The binder covers a mostly helical patch of its target, adenylate kinase isoenzyme 6. The patch mixes greasy and aromatic side chains with amide-bearing ones, and has acidic residues at its edges. The binder is a 74-residue minibinder that meets this patch with its first and third helices.

Target sequence: MKLPNILLTGTPGVGKTTLGKELASRSGLKYVNVGDLAREGHLYDGYDEEYGCPILDEDRVVDELEPQMTEGGVIVDYHGCDFFPERWFHIVFVLRTDNGILYKRLETRGYHEKKLQDNIQCEIFQVLYEEAMASYKEEIVHQLPSNEPEQLEDNINQISKWIEQWVKDHNP
Starting binder sequence: SKALYRRHKQTVQDLVQEFLKELKDPSFDKQDVLDEFLDIFKEFREKHKGDEPAPAIFKIIDDAEKWFRILVAQ

This is the structural model for those sequences.
Amino acid sequence: MKLPNILLTGTPGVGKTTLGKELASRSGLKYVNVGDLAREGHLYDGYDEEYGCPILDEDRVVDELEPQMTEGGVIVDYHGCDFFPERWFHIVFVLRTDNGILYKRLETRGYHEKKLQDNIQCEIFQVLYEEAMASYKEEIVHQLPSNEPEQLEDNINQISKWIEQWVKDHNP
Amino acid sequence: SKALYRRHKQTVQDLVQEFLKELKDPSFDKQDVLDEFLDIFKEFREKHKGDEPAPAIFKIIDDAEKWFRILVAQ
């Protein structure tokens, strides 16, 4: 049975993880958090002193994920997307959050000073949406609102219907 | 056009950075910084409202203004 690959991207704090885990639970697709993958596999190349965090080794992440992405049926969650092979994804979702709501979420996570400021600017200036539009065909990139619990449920239902239709279309 | 969109976005981004520095400077009154910020972008909107990328750029400005109001209220 052929299964689709889905990218969930967007600024940290927009709700990618909650959506991704719930979609995986309801659809039976596999959920992959690239941040967790990198930490568990030590997929880093250097350290960013300014932000106090390791630097992702993008090539090793791609190598680690390639077998699963070739098999299909994977939901990938990450706040970047320009290093993934374009052929991996059948659809890309960019979650968007009101900057007042996002500010509070990131502050609660312990973001402060420059890191908090830069991430809010990232959302205001649509950095991840523009990255996705530059990396993938326009027709597979979709923005989703991610401010309230109602929107989460609407997003789950909409994407679940898309998955069902995709499976039908590719498994006659 | 994409070139005009990018130029306007960069202008907005540069202005936001300048005003963020003023908000961090205790010699400036935060409400005065916000008032000037809003005035400059009011002028920007009037100057550019007929440009093709105006709706997209004005959405970015809306979000920046909301963010600055939050920062000043703290």

In this guide, residues numbered above 90 belong to the target and those numbered 74 or below to the binder. Target Phe125 sits at the centre of the first helix's footprint, with Gln126 and Glu130 beyond it. The third helix faces Asn99, Tyr103, Ile120 and Ile124, and Gln117 and Gln121 lie within reach of both helices. All structures and outcomes here are computed: a structure prediction model's confidence in the interface stands in for binding, and nothing was tested in a lab.

The starting design is the first current lead. Each variant is compared with the current lead, and replaces it only if predicted binding is stronger.

## Variant 1: position 60

Ile60, on the third helix, rests against target Phe125. What happens with valine in place of Ile60, a mutation that trims the side chain but keeps it greasy?

Prediction: predicted binding is weaker, so the lead stays. Val60 still touches Phe125. The smaller side chain probably fills the space against that ring less well.

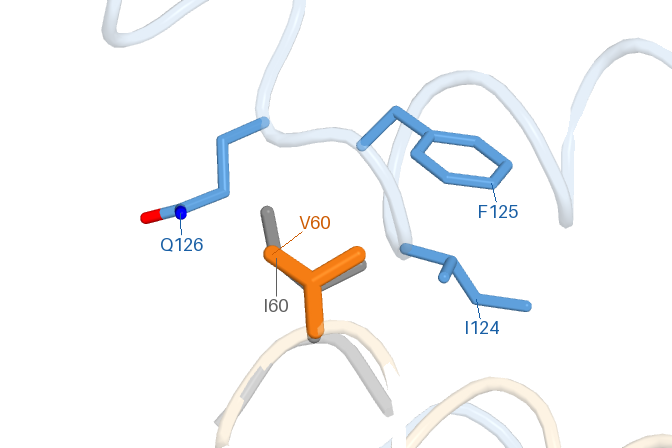
Valine in place of Ile60, near target Ile124, Phe125 and Gln126; the old side chain is gray, the new one orange and the target's residues blue. Only one of the repeated predictions is pictured each time, with dashes for its possible hydrogen bonds; the text counts only contacts that most of the models share.

## Variant 2: positions 5 and 67

Tyr5, on the first helix, hydrogen-bonds to target Gln126 and Glu130. Trp67, on the third, lies across Gln117, Ile120, Gln121 and Ile124. Can the interface absorb lysine in place of Tyr5 together with leucine in place of Trp67?

Prediction: predicted binding is much weaker, and the lead is unchanged. The model settles on no trustworthy arrangement, so new contacts cannot be read. Both mutations remove an aromatic ring, which may matter, but the pair cannot say which loss costs more.

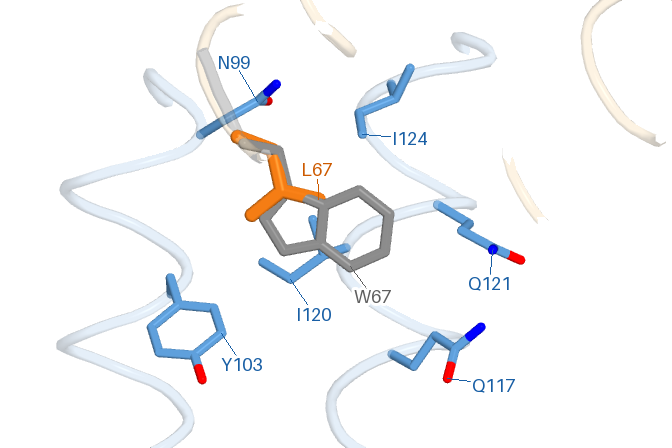
Leucine in place of Trp67, with target Asn99, Tyr103, Gln117, Ile120, Gln121 and Ile124.

## Variant 3: position 5

Now Tyr5 changes alone. With valine in place of Tyr5, what becomes of the hydrogen bonds to target Gln126 and Glu130?

Prediction: they disappear, and predicted binding is weaker; the lead holds. Val5 has no lasting contact with the target, and Leu71 and Gln74 also lose their packing against Tyr103. Valine is short and cannot hydrogen-bond through its side chain, which likely explains the local loss.

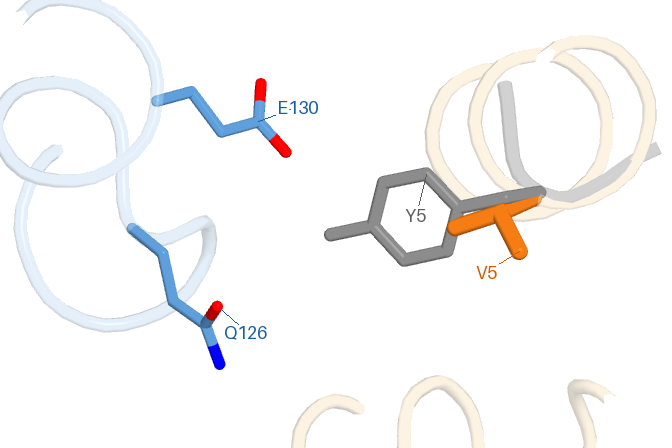
Valine in place of Tyr5, with target Gln126 and Glu130.

## Variant 4: positions 20 and 63

Leu20, on the first helix, leans on target Gln117. Asp63, on the third, hydrogen-bonds to Asn99 through its backbone and packs against Ile124. Would methionine in place of Leu20 and threonine in place of Asp63 preserve this?

Prediction: predicted binding is much weaker, and the lead remains. Yet both new residues keep the contacts of the old ones. The losses are elsewhere: Lys66 drops its salt bridge with target Asp98, and Leu71 leaves Tyr103. Threonine lacks aspartate's negative charge, which may contribute, but the mutations came together.

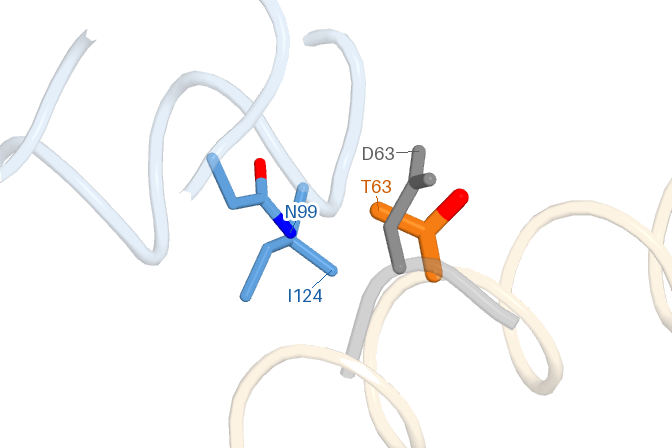
Threonine in place of Asp63, with target Asn99 and Ile124.

## Variant 5: positions 20 and 66

Leu20 touches target Gln117, and Lys66, on the third helix, forms a salt bridge with Asp98. What do isoleucine in place of Leu20 and arginine in place of Lys66 do?

Prediction: the lead survives again, as predicted binding is weaker. Ile20 only grazes Gln117 and Gln121. Arg66 swaps the salt bridge for a hydrogen bond to Asn99, and Leu71 loses Tyr103. Arginine keeps the positive charge, so charge alone does not account for the result.

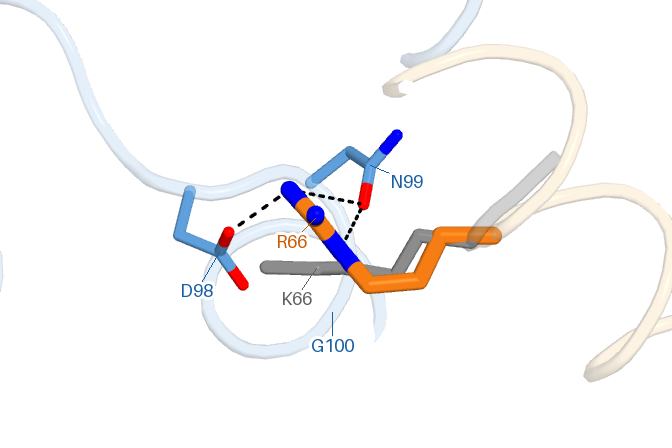
Arginine in place of Lys66, with target Asp98, Asn99 and Gly100.

## Variant 6: position 64

Ala64, on the third helix, makes only light contact with target Asn99 and Ile124. Does glycine in place of Ala64, the loss of a single methyl group, matter?

Prediction: it does, and predicted binding is weaker; the lead stands. Gly64 just brushes Ile124. The lost contact is small, so the cost may lie partly in the helix itself, which glycine tends to loosen.

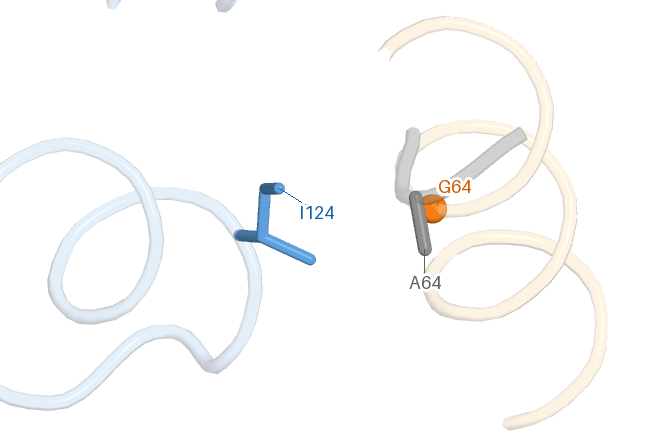
Glycine in place of Ala64, with target Ile124.

## Variant 7: positions 12 and 16

Val12 and Val16, on the first helix, both press against target Phe125. What if one grows and the other shrinks, with isoleucine in place of Val12 and alanine in place of Val16?

Prediction: predicted binding is weaker, leaving the lead as it was. Ile12 still packs against Phe125, but Ala16 scarcely reaches it, and Lys24 loses its hydrogen bond to Gln117. Alanine's small size plausibly opens a gap beside the ring.

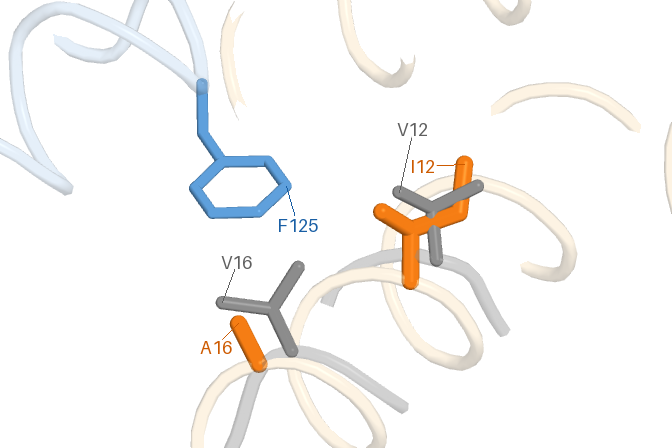
Isoleucine in place of Val12 and alanine in place of Val16, with target Phe125.

## Variant 8: position 67

Trp67 spans target Gln117, Ile120, Gln121 and Ile124. Is a smaller ring enough, with phenylalanine in place of Trp67?

Prediction: predicted binding is stronger, and this variant becomes the current lead. Phe67 keeps Gln117, Ile120 and Ile124, gives up Gln121 and gains Tyr103, while Lys24 loses its hydrogen bond to Gln117. A smaller, wholly nonpolar ring may suit this greasy stretch better.

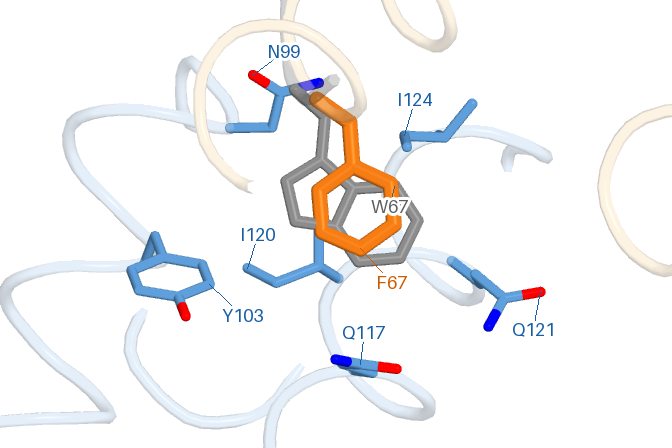
Phenylalanine in place of Trp67, with target Asn99, Tyr103, Gln117, Ile120, Gln121 and Ile124.

## Variant 9: positions 6 and 66

Arg6, on the first helix, has no lasting contact with the target, while Lys66 holds its salt bridge with Asp98. How does the design fare with glutamine in place of both Arg6 and Lys66?

Prediction: predicted binding is stronger, and the pair is carried forward in a new lead. The contacts do not explain why: Gln6 only skims target Glu130, and Gln66 gives up the salt bridge for light touches on Asn99 and Gly100. Credit cannot be divided between the two.

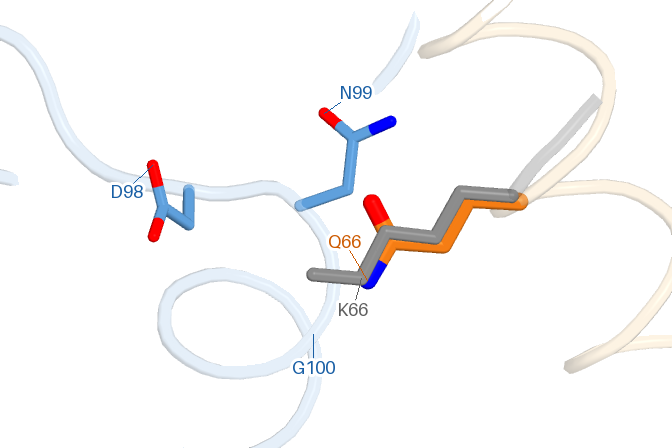
Glutamine in place of Lys66, with target Asp98, Asn99 and Gly100.

## Variant 10: position 8

His8, on the first helix, has no steady contact with the target. Does glutamine in place of His8 change anything?

Prediction: predicted binding is essentially unchanged, and the lead stays. Gln8 has no steady contact either, which fits a position away from the interface.

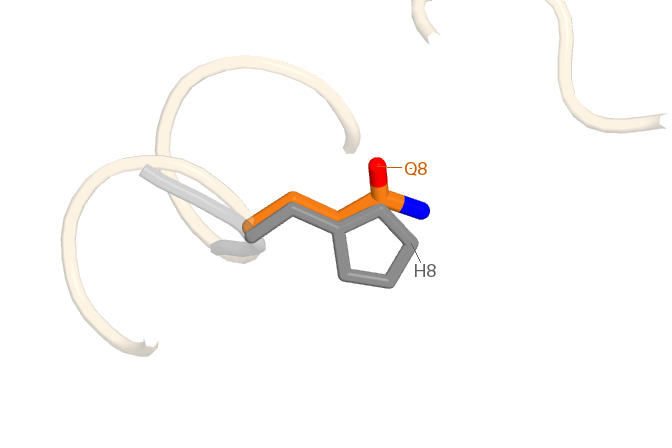
Glutamine in place of His8, with no target residue close enough to be drawn.

## Variant 11: positions 9 and 17

Lys9 forms a salt bridge with target Glu130, hydrogen-bonds to the backbone of Phe125 and packs on that residue. Gln17 hydrogen-bonds to Gln121. Can greasy contact replace these polar links, with phenylalanine in place of Lys9 and leucine in place of Gln17?

Prediction: predicted binding is much weaker, so the lead is kept. Phe9 still packs against Phe125, and Leu17 grazes Gln121 and Phe125. Leu20 gains Gln121, but Tyr5 loses Gln126 and Val12 loses Phe125. Neither new side chain can form the old polar links, a likely part of the cost.

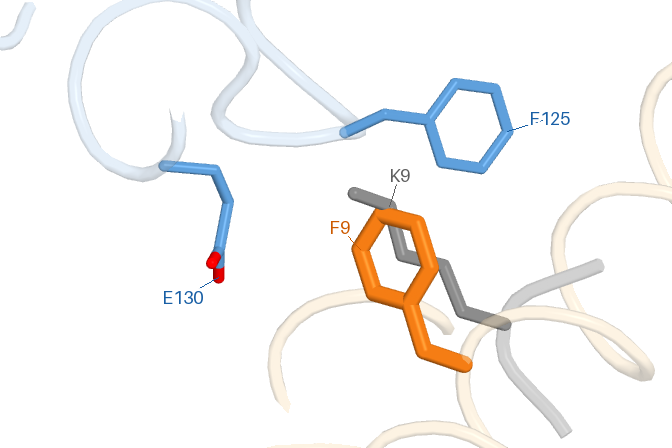
Phenylalanine in place of Lys9, with target Phe125 and Glu130.

## Variant 12: positions 12 and 67

Val12 packs against target Phe125, and Phe67 touches Tyr103, Gln117, Ile120 and Ile124. What follows from alanine in place of Val12 and tyrosine in place of Phe67?

Prediction: predicted binding is about the same, and the lead does not change. Ala12 keeps Phe125. Tyr67 keeps all but Gln117, while Val16 gains Gln121 and Ile70 gains Asn99. Tyrosine preserves the aromatic ring, which may be why the pair is tolerated.

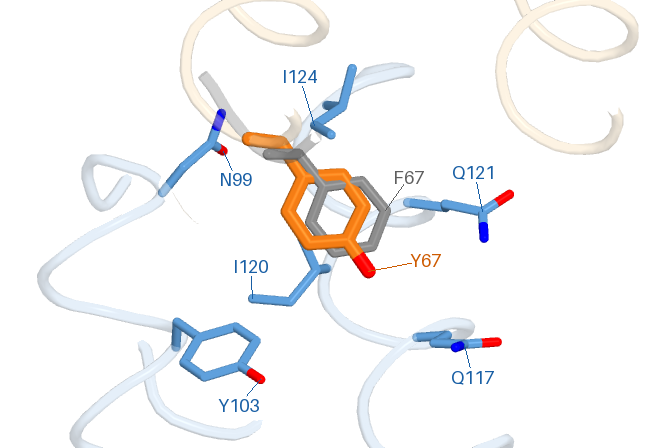
Tyrosine in place of Phe67, with target Asn99, Tyr103, Gln117, Ile120, Gln121 and Ile124.

## Variant 13: positions 23 and 36

Leu23, on the first helix, and Glu36, on the second, have no steady contact with the target. Can phenylalanine in place of Leu23 and lysine in place of Glu36 matter at all?

Prediction: predicted binding is stronger, and the pair enters a new lead. Neither new residue meets the target steadily, though Val16 gains packing against Gln121. The contacts leave the improvement largely unexplained, and do not separate the two mutations.

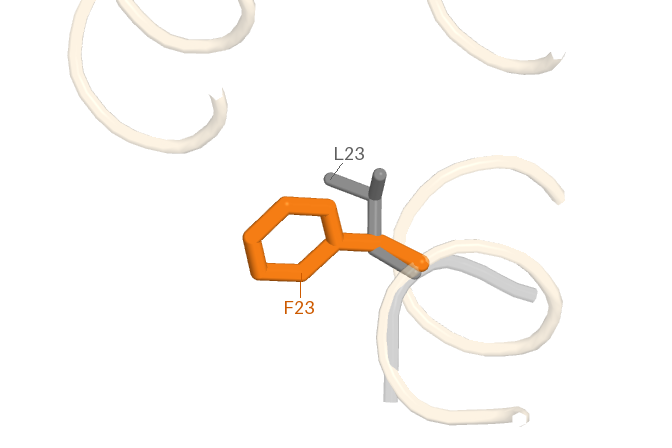
Phenylalanine in place of Leu23, with no target residue close enough to be drawn.

## Variant 14: position 24

Lys24, near the end of the first helix, now only skims target Gln117. Is it missed with serine in place of Lys24?

Prediction: hardly, since predicted binding is about the same; the lead stays. Ser24 is too short to keep even that light contact, which evidently counts for little.

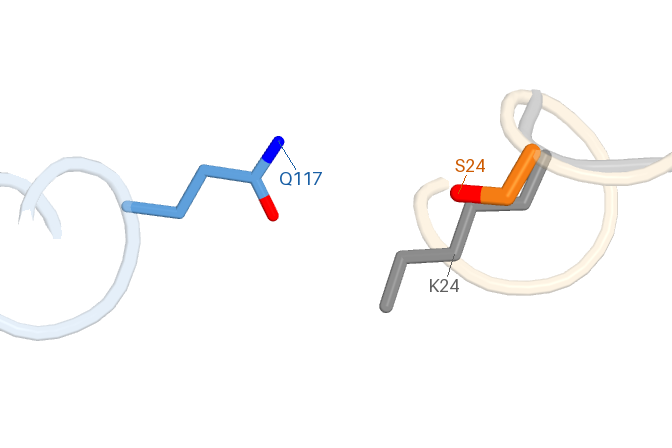
Serine in place of Lys24, with target Gln117.

## Variant 15: positions 60 and 63

Ile60 packs against target Phe125, and Asp63 meets Asn99 and Ile124. What do proline in place of Ile60 and glutamate in place of Asp63 do?

Prediction: predicted binding is much weaker, and the lead holds. Pro60 and Glu63 still reach the same target residues, but the whole binder shifts. Gln13 and Leu20 find new partners, while Tyr5 loses both hydrogen bonds and Lys9 its bond to the Phe125 backbone. Proline often disrupts helices, a possible cause, though glutamate changed too.

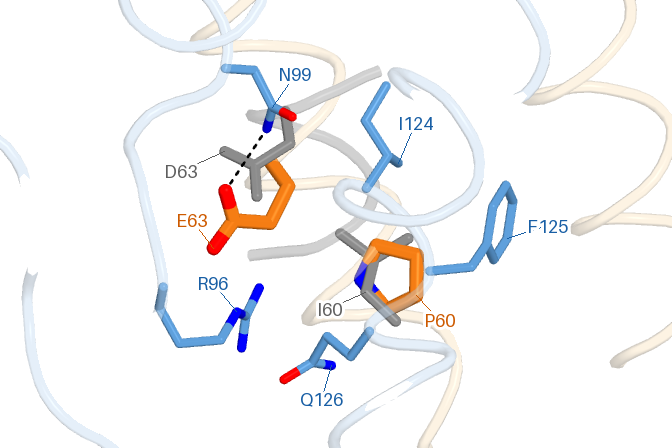
Proline in place of Ile60 and glutamate in place of Asp63, with target Arg96, Asn99, Ile124, Phe125 and Gln126.

## Variant 16: positions 24 and 63

Lys24 lightly touches target Gln117, and Asp63 keeps its Asn99 and Ile124 contacts. How does the interface respond to asparagine in place of Lys24 and phenylalanine in place of Asp63?

Prediction: predicted binding is much weaker, and the lead is retained. Asn24 has no steady contact. Phe63 keeps both of the old contacts, and Gln66 gains a hydrogen bond to Asp98, but Tyr5 loses Gln126. Phenylalanine is bulky and uncharged where aspartate was small and acidic, a plausible source of trouble.

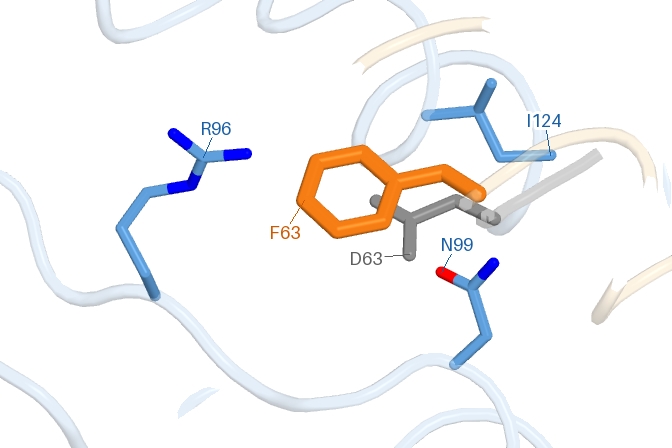
Phenylalanine in place of Asp63, with target Arg96, Asn99 and Ile124.

## Variant 17: positions 13 and 63

Gln13, on the first helix, packs against target Phe125; Asp63 is as before. Do tryptophan in place of Gln13 and isoleucine in place of Asp63 add useful greasy surface?

Prediction: predicted binding is much weaker, so the lead stays put. The model gives no arrangement reliable enough to read contacts from. Tryptophan's bulk may be hard to fit, but the pair leaves the cause open.

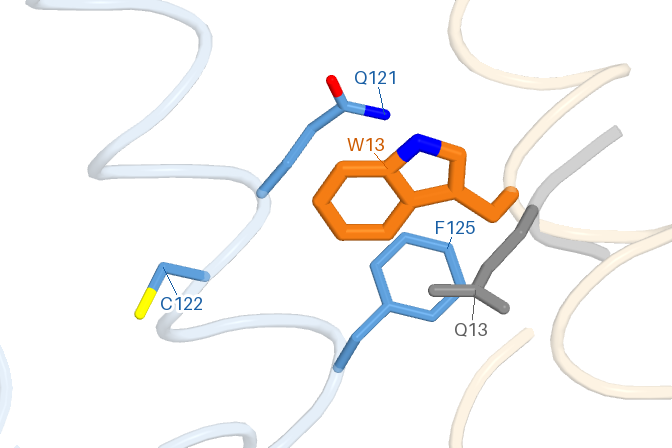
Tryptophan in place of Gln13, with target Gln121, Cys122 and Phe125.

## Variant 18: positions 12 and 13

Val12 and Gln13 both pack against target Phe125. What happens with isoleucine in place of Val12 and lysine in place of Gln13?

Prediction: predicted binding is about the same, and the lead is unchanged. Both new residues still pack against Phe125, although Lys9 loses its hydrogen bond to that residue's backbone. The retained packing may offset the loss.

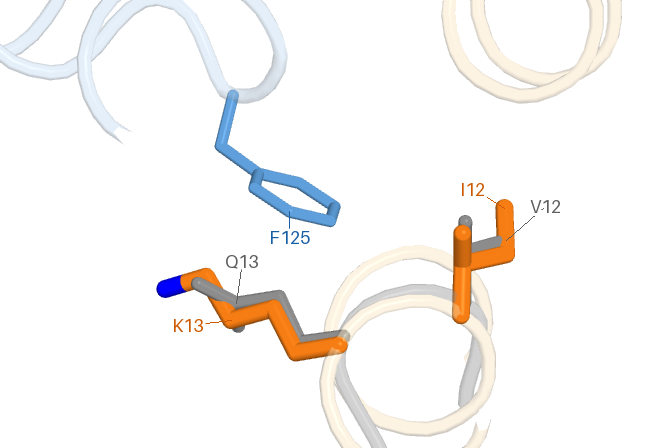
Isoleucine in place of Val12 and lysine in place of Gln13, with target Phe125.

## What this target wants

The overall best is the lead from variant 13. It carries phenylalanine at 67 and 23, glutamine at 6 and 66, and lysine at 36, and its predicted binding is much stronger than the starting design's.

Final binder sequence: SKALYQRHKQTVQDLVQEFLKEFKDPSFDKQDVLDKFLDIFKEFREKHKGDEPAPAIFKIIDDAEQFFRILVAQ

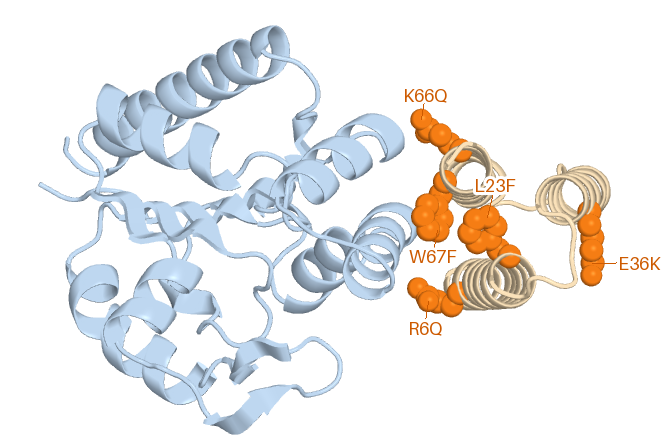
The whole final complex, with the target pale blue, the binder pale orange and the side chains that differ from the start shown as orange spheres.

The predictions favor a first helix that surrounds target Phe125 with modest greasy side chains and frames it with polar ones. Position 12 tolerates some change in size, while valine looks preferable to alanine at 16, though that rests on a paired variant. Tyr5 earns its place through hydrogen bonds to Gln126 and Glu130. Lys9 and Gln17 appear worth keeping for their polar links, but they were only changed together. Leucine is the safer choice at 20, since both alternatives came in weaker pairs.

On the third helix, position 67 wants an aromatic ring, and phenylalanine is predicted to beat tryptophan there. Ile60 and Ala64 are best left alone, as even small trims weaken predicted binding. Asp63 deserves the most caution: threonine, glutamate, phenylalanine and isoleucine all appear in much weaker variants, even where its contacts survive, though always beside another mutation. At 66, glutamine came in with a gain, so the salt bridge to Asp98 does not seem essential.

Avoid trading polar links for grease, placing proline within the third helix, or assuming that a kept contact means kept binding. Positions 8 and 24 look free to vary, although the gain with mutations at 23 and 36 is a reminder that residues away from the target can still matter.